# Fitting an antibody Fv to an acidic site on a DUF2513 protein

The site on this DUF2513 domain-containing protein from Pseudomonadaceae set clustered carboxylates beside exposed backbone and nonpolar side chains. A binder had to cover both kinds of surface while repaying the cost of stripping water from the polar groups. All structures and binding effects here were computed, not measured.

Target sequence: MRRDMELIRVIMLKLEDWDKSPSSIISSPDIGEDFPIEGFTPEQVEYHYKLIVDKGWIDTGGFPVRFGYFYFRALTDEGHDFVDSVRDEEVWAMTRDGAKKAGTFTLDLLGQLAKGFAKKQIEKHTGIEL

Starting Fv: VH: QVQLLQSGAELVRPGSSVKISCKASGYTFTSGRMHWVKQRPGQGLEWIGQISPKYGKTHYNGNFRDKATLTADKSSSTAYMHLSSLTSEDSAVYFCARLPSPKDNSAYWGQGTLVTVSA VL: DIQMTQSPASLSVSVGETVTITCRASENIFNKLIWYQQKQGKSPQLLVYASDPYVDGVPSRFSGSGSGTQYSLKINSLQSEDFGSYYCQHDLPGTVTFGAGTKLEIK

Structure prediction before any mutation:
């Protein structure tokens, strides 16, 4: 199954928007069925959720990740850094274009690009070189 | 207003099978999982398994994996449980239930179906 | 699988008394515990969650508490309609487990 960078972003934005206490944990035996994302199959959502957890962007409350099982307590600090960068549509467009030009896509690369373009966006709007 | 209406009592012989129905009304049948629970006379509740009516995906208690088969018919908003190779240990009241989930913290139970396995 | 140890198995008490029923999980269940009430010959009914939110239509004399592996249901000022059986349940993914039950009888 191919990685889809749009699906990575959509999952992360939806998890940030979840109205829950950070001290609680949400669990489900089938993330693709319980948290569907329009335009993507349940299997795609399950696969990308596991990639995000393996990257360390999600705190699962200490539960081991099983394929299809959903455990969500909160975004990690790295997870928040990614979402904060790519919430802006212009930063996301540059990030996506950069990944395409590199000819490869990993969550590490995506995160590094998002951080770099978010820095450039701040410089553009403030006039301050960082 | 939500109702889970189960089929009537069954008197069956050892070695036979039975199929219990659970008709849902008052909510969208495909919006959540249907659970099945066994209760022997004077005993506690024992979870049998669950089915997603939308996708047909099932999860079973290991003790029931060779005993129970769960199905759902979206067109009639009805869940089914098939019990095979019946013995006296299968004599119980069987409930269908919509239990709390991450998306919905409500619970609704069917009225129960008594199954009696007698020679 | 996670085991649930519910105690006591039965209680004989008078109207107006306060009772506490406990459930212990073999592992941390992160407040994923639910309490049900079942009256003789009836289906179970949702009563409370472990970590405190009210369920609509449930009297305030019922309260759930606990964390980690230890959870309690408290019934303040017991009423005659409160007699019956009580069950805890965890709902972690892949399995559902009920406690063995507590029968609450009038003294």
């Amino acid at each position: 199954m191919r990685r889809d960078m749009e699906l990575i972003r959509v999952i992360m934005l939806k998890l940030e928007d979840w109205d829950k206490s950070p001290s609680s944990i949400i669990s489900s035996p089938d993330i693709g069925e319980d948290f569907p994302i329009e335009g993507f199959t349940p299997e795609q959502v399950e696969y990308h959720y596991k990639l995000i957890v393996d990257k360390g962007w999600i705190d699962t409350g200490g539960f081991p990740v099983r394929f299809g099982y959903f455990y969500f307590r909160a975004l990690t600090d790295e997870g928040h850094d990614f979402v904060d960068s790519v919430r802006d549509e212009e930063v996301w467009a540059m990030t996506r274009d950069g990944a395409k030009k590199a000819g490869t896509f990993t969550l590490d690369l995506l995160g590094q690009l998002a951080k770099g373009f978010a820095k450039k966006q701040i410089e553009k709007h403030t006039g301050i070189e960082l | 207003q939500v109702q889970l209406l189960q089929s009537g009592a069954e008197l069956v012989r050892p070695g036979s099978s039975v199929k219990i129905s659970c008709k849902a009304s008052g909510y969208t049948f495909t919006s959540g999982r249907m659970h099945w629970v066994k209760q022997r006379p004077g005993q506690g509740l024992e979870w049998i398994g669950q089915i997603s009516p939308k996708y047909g995906k099932t999860h079973y208690n290991g003790n029931f994996r060779d005993k129970a088969t769960l199905t759902a018919d979206k067109s009639s908003s009805t869940a089914y449980m098939h019990l095979s190779s019946l013995t006296s240990e299968d004599s119980a009241v069987y409930f269908c239930a919509r239990l709390p989930s991450p998306k919905d913290n409500s619970a609704y139970w069917g009225q129960g179906t008594l199954v009696t396995v007698s020679a | 699988d996670i085991q649930m140890t519910q105690s006591p198995a039965s209680l004989s008490v008078s109207v107006g008394e306060t009772v506490t029923i406990t459930c212990r999980a073999s592992e941390n269940i992160f407040n994923k515990l639910i309490w049900y009430q079942q009256k003789q010959g009836k289906s179970p009914q949702l009563l409370v969650y472990a970590s405190d939110p009210y369920v609509d239509g449930v009297p305030s004399r019922f309260s759930g508490s606990g964390s980690g592996t230890q959870y309690s249901l408290k019934i303040n000022s017991l009423q005659s309609e409160d007699f019956g059986s009580y069950y805890c349940q965890h709902d972690l993914p892949g399995t559902v487990t009920f406690g063995a039950g507590t029968k609450l009888e009038i003294k």

Numbering runs sequentially along each chain. Each design was compared with its parent, the best design up to that point.

## CDR-H2 and CDR-L1

The first substitution, heavy-chain Y55→K, replaced a ring that packed against target E33 and P42. The complex was predicted to form less readily. No reliable pose emerged, so lost ring packing was only a possible cause in this background.

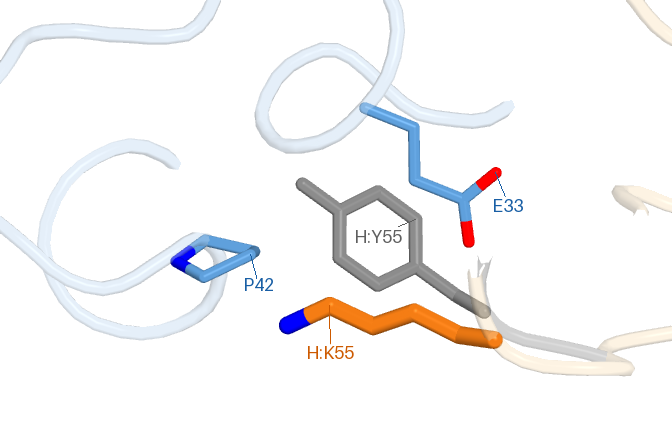
Heavy-chain Y55→K near target E33 and P42, with the old side chain gray, the new one orange and target residues blue. Dashes in these pictures mark polar contacts in a single prediction; the discussion ignores those that don't recur across predictions.

The next design combined heavy-chain Y55→K and K57→I with light-chain F30→Y and K32→N. Heavy-chain K57 had formed a salt bridge with target D30. Light-chain F30 had rested on target I25, G61 and F63, and light-chain K32 on I25. The model indicated a weaker interface. Its pose was too uncertain to explain why.

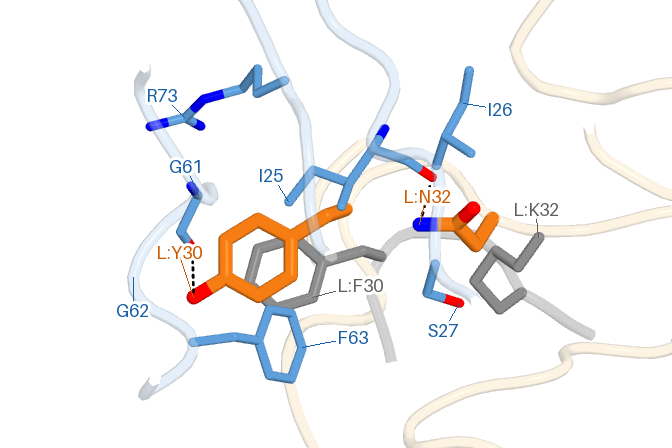
Light-chain F30→Y and K32→N beside target I25, G61 and F63.

## CDR-L3 and the target strands

Light-chain P53→K and P93→S removed two prolines. The first had no steady contact, while the second lay against target S27, S28, P29, Y69 and Y71. The prediction was improved binding, and this design became the parent. Light-chain K53 made no steady contact either, and S93 only grazed target Y71. The contacts did not explain the gain, though freeing a proline-constrained backbone may have helped.

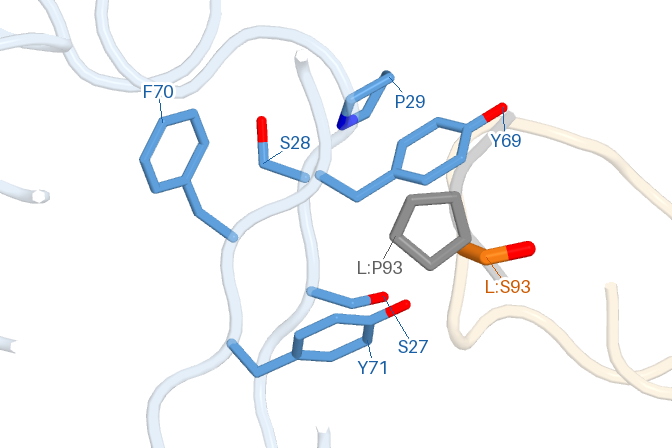
Light-chain P93→S beside target S27, P29, Y69 and Y71.

Light-chain G94→W put a large ring where glycine had only brushed target P29 and Y69. Relative to the parent, it seemed in the model to disfavor complex formation. The tryptophan packed on target W18, I26, S28 and D34 and hydrogen-bonded to S27 and D34, but the pose shifted. Despite gains elsewhere, heavy-chain R33 and H59 lost their polar contacts with target D30, and heavy-chain P102 left target I26. Making room for the ring apparently cost more than it returned.

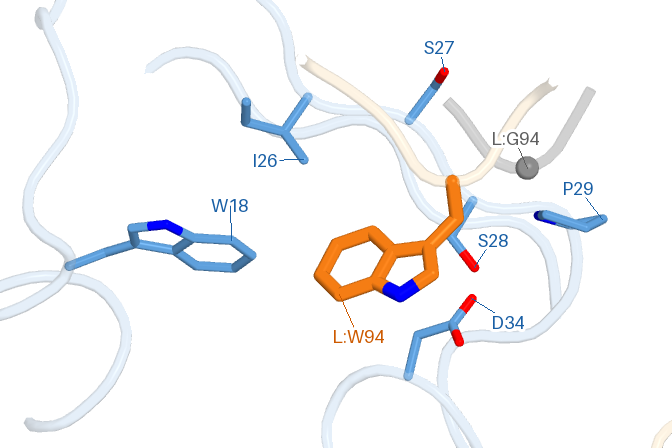
Light-chain G94→W among target W18, I26, S27 and D34, with the old binder laid onto the new pose.

Heavy-chain K54→R then came with light-chain N31→D, K32→N and S93→G. The first two positions had no steady contact; light-chain K32 packed on target I25, and S93 skimmed Y71. Predicted affinity came out ahead, and all four were carried forward. Light-chain D31 now packed on target S24, N32 hydrogen-bonded to the I25 backbone, and the G93 backbone bonded to S27. Heavy-chain R54 remained unengaged, and R33 lost its salt bridges to target D30 and E33. The new hydrogen bonds plausibly outweighed that loss, but no single substitution could be credited.

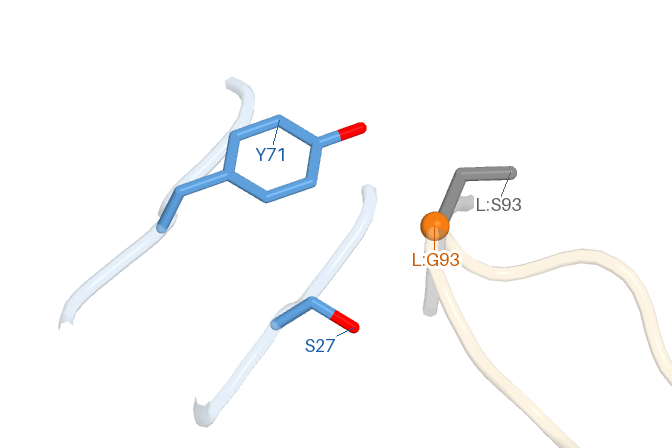
Light-chain S93→G near target S27 and Y71.

## CDR-H3 and the light-chain loops

Heavy-chain K103→I was paired with light-chain G93→W. The lysine had packed on target D34 and bonded to the E33 backbone, while the glycine bonded to S27. With both replaced, the complex was expected to form less readily. The isoleucine packed on target D34 and P36, and the tryptophan on F63 and Y71, but both hydrogen bonds disappeared. Nonpolar contact seemed a poor exchange for them.

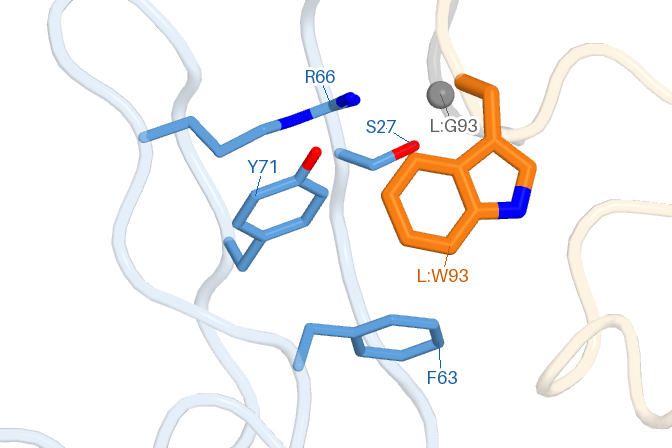
Light-chain G93→W near target S27, F63 and Y71.

Heavy-chain S101→P and light-chain D31→K altered a serine that grazed target D34 and an aspartate that rested on S24. According to the model, the interface weakened greatly. Neither new residue held a steady contact. The proline may have distorted CDR-H3, or the charge reversal may have unsettled CDR-L1.

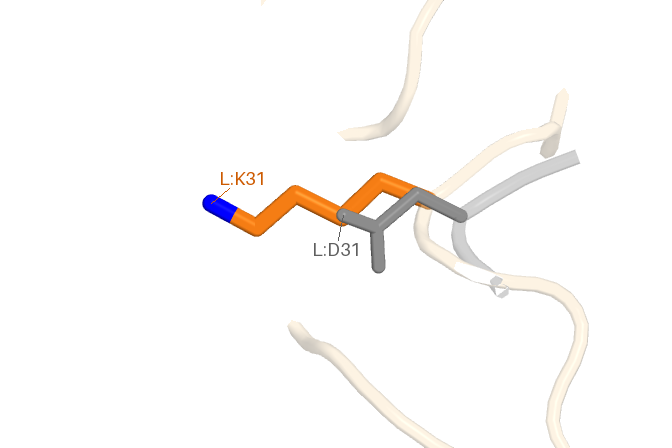
Light-chain D31→K, with no target residue close enough to be drawn.

Heavy-chain Y55→T accompanied light-chain K53→P, G93→P and V96→A. In that order, the old residues had packed on target P42, brushed D19, bonded to S27 and made no steady contact. The computed result was severely impaired binding, with no dependable pose. Both original prolines had returned, which fitted the idea that rigidity there was costly, although the other substitutions could also have been responsible.

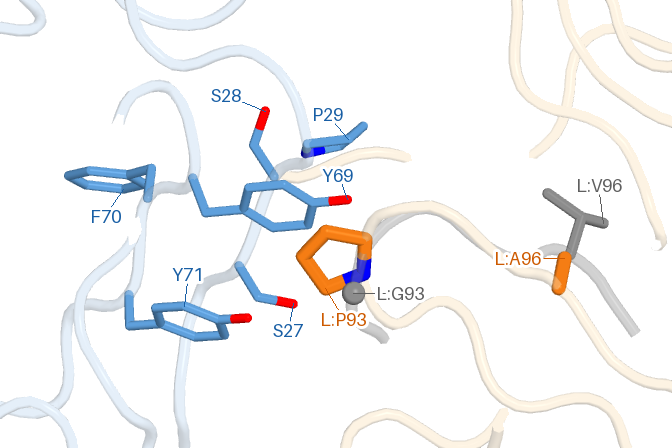
Light-chain G93→P and V96→A, shown with target S27, P29, Y69 and Y71.

Heavy-chain K103→W, at the position touching target E33 and D34, was tested with light-chain F30→G, D31→N and D91→L. Light-chain F30 had covered target I25 and F63, D31 had packed on S24, and D91 had grazed S27. Against the parent, the set appeared to disfavor the modelled complex. The tryptophan packed on target W18, D34 and F35 and bonded to the D34 backbone. Light-chain G30 kept a backbone bond to target I25 but lost the ring's packing, N31 only skimmed S23 and S24, and L91 still just grazed S27. A looser CDR-L1 may have outweighed the heavy-chain contacts.

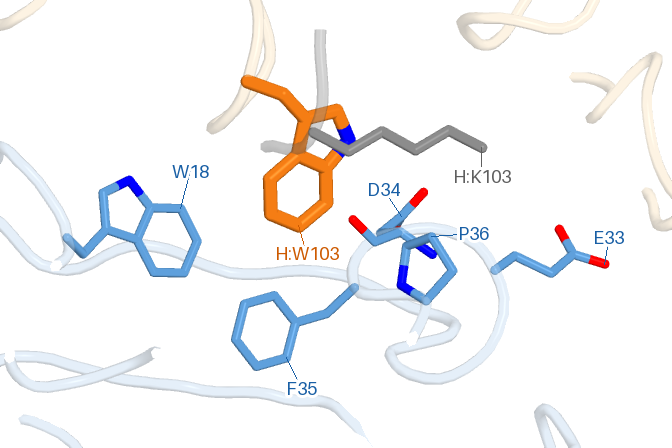
Heavy-chain K103→W near target W18, D34 and F35.

Light-chain D31→E alone lengthened the acid lying against target S24. Its predicted affinity came out about even, and the parent was retained. The glutamate kept that packing and added a hydrogen bond to target S23. At an exposed edge, such a bond may do little more than replace one to water.

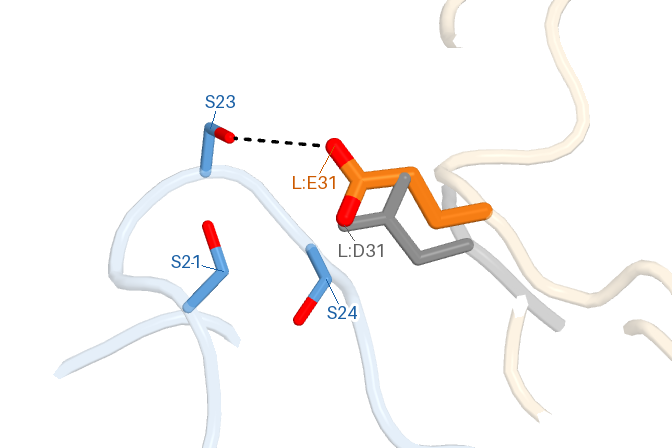
Light-chain D31→E beside target S21, S23 and S24.

## CDR-H2 and CDR-L2

Heavy-chain Y55→K was tried again, in a parent whose tyrosine packed only on target P42. The complex was predicted to form more readily, making this the new parent. The lysine formed a salt bridge with target E46. Heavy-chain R54 gained a bridge to target D30 as K57 lost its own, and R33 regained one to E33. The same substitution had fared worse in the starting Fv, so the intervening changes had probably positioned the loop to use the extra positive charge.

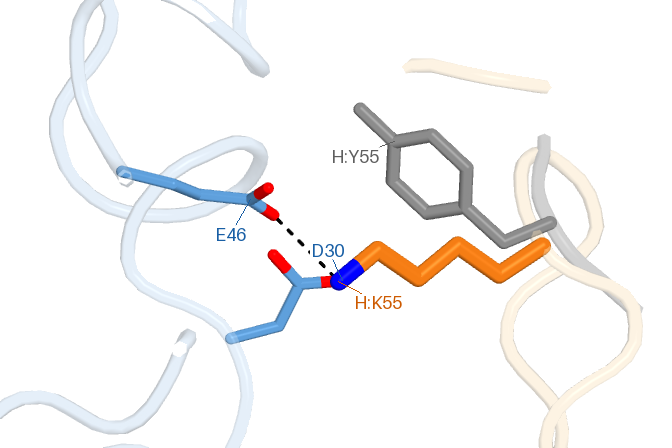
Heavy-chain Y55→K with target D30 and E46, the old binder laid onto the new pose.

Heavy-chain G32→F and N105→Y were combined with light-chain D52→Y and Y54→L. Of the old residues, only the glycine touched the target, faintly, at E33. The model pointed to a stronger interface, and all four were kept. Heavy-chain Y105 grazed target W18 and I26, light-chain Y52 grazed S21, and the other two made no steady contact. Light-chain K53 gained a hydrogen bond to the backbone of target D19. These modest contacts suggested a partly indirect benefit, perhaps from loop shape or from removing an acid near an acidic target.

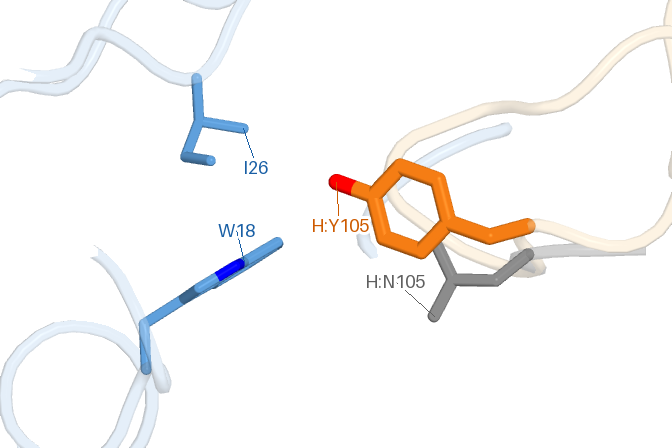
Heavy-chain N105→Y near target W18 and I26.

Light-chain S51→A and V55→A trimmed two residues with no steady target contact. Predicted binding was essentially unaltered, and the parent stayed. Neither alanine engaged the target, which probably explained the tolerance, although light-chain D31 picked up a hydrogen bond to target S24.

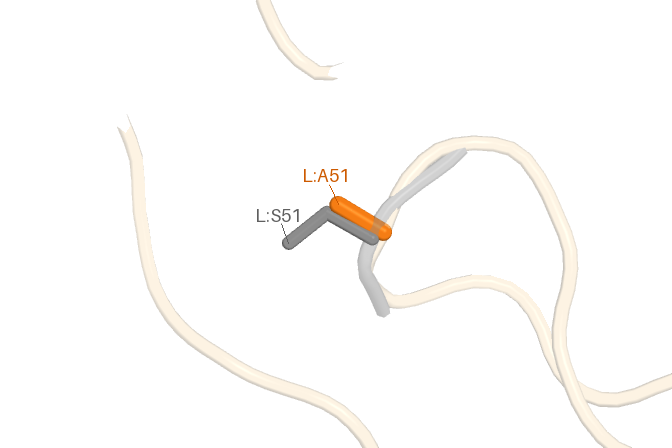
Light-chain S51→A, with no target residue within drawing range.

## The heavy chain and the target's acids

Heavy-chain R54→G and K57→R came with light-chain F30→G and D31→Y. By now, heavy-chain R54 bridged target D30, E33, E43 and E46 and packed on P42, whereas K57 only brushed P29 and Y69. Light-chain F30 covered target S24, I25 and F63, and D31 met S24. Relative to the parent, the design seemed to strongly disfavor the predicted complex. No trustworthy pose remained; losing both the arginine network and the aromatic packing was a likely cause.

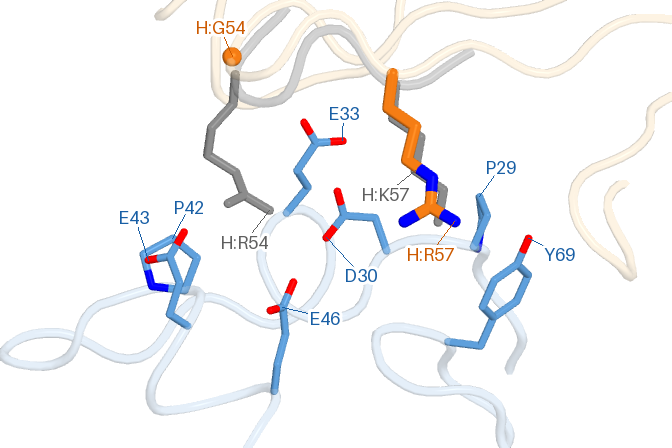
Heavy-chain R54→G and K57→R near target D30, E33, E43 and E46, laid onto the parent's pose.

Heavy-chain R33→Y and S101→T changed an arginine that packed on target P29 and bridged E33 and D34, and a serine that grazed D34. Computed affinity fell far behind. The tyrosine kept only the P29 packing, while the threonine behaved like the serine. Heavy-chain S52, R54 and K103 also lost bonds to target E33, E46 and D34, respectively. The arginine's charge had probably anchored this wider network.

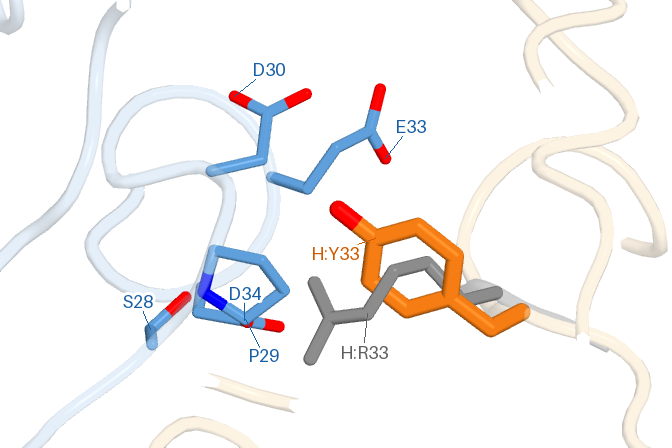
Heavy-chain R33→Y facing target P29, E33 and D34.

Heavy-chain R33→L, S52→V and K55→T were joined by light-chain D31→G. Besides the arginine's bridges, the old residues had supplied a hydrogen bond to target E33, a salt bridge to E46 and packing on S24, respectively. The complex was expected to form far less readily. The leucine barely reached target P29 and D34, the valine only packed on E33, and the threonine and glycine made no steady contact. Heavy-chain R54 lost its bridges to target D30 and E46. Covering carboxylates without polar partners was likely expensive.

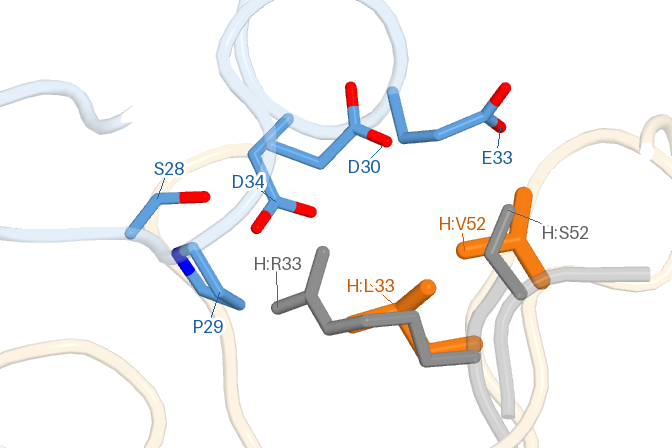
Heavy-chain R33→L and S52→V near target P29, E33 and D34.

## What the target wants

The best design was the parent established by heavy-chain G32→F and N105→Y with light-chain D52→Y and Y54→L. It was predicted to bind far better than the starting Fv, with a confidently modelled interface.

Final Fv: VH: QVQLLQSGAELVRPGSSVKISCKASGYTFTSFRMHWVKQRPGQGLEWIGQISPRKGKTHYNGNFRDKATLTADKSSSTAYMHLSSLTSEDSAVYFCARLPSPKDYSAYWGQGTLVTVSA VL: DIQMTQSPASLSVSVGETVTITCRASENIFDNLIWYQQKQGKSPQLLVYASYKLVDGVPSRFSGSGSGTQYSLKINSLQSEDFGSYYCQHDLGGTVTFGAGTKLEIK

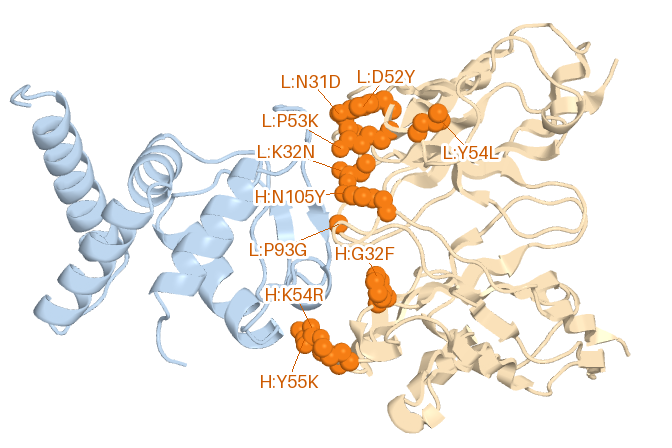
The final complex, with the target pale blue, the binder pale orange and side chains that differ from the start as orange spheres.

The predictions favored positive and hydrogen-bonding groups against target D30, E33, D34, E43 and E46. Heavy-chain R33 and R54 carried that network, supported by S52, K103 and, in the later background, K55. Heavy-chain P102 supplied compact nonpolar packing on target W18 and I26.

On the light chain, they favored an aromatic F30 over target I25 and F63, an acid at position 31, N32 for the target's I25 backbone, K53 for target D19, and glycine at 93 beside target S27. Most of these preferences rested on grouped substitutions and remained inferences.

The predictions argued against stripping charge from the heavy-chain arginines, removing the light-chain F30 ring, restoring the light-chain prolines at 53 and 93, or crowding light-chain 93 and 94 with tryptophan. Added packing did not pay when it displaced the polar contacts around it.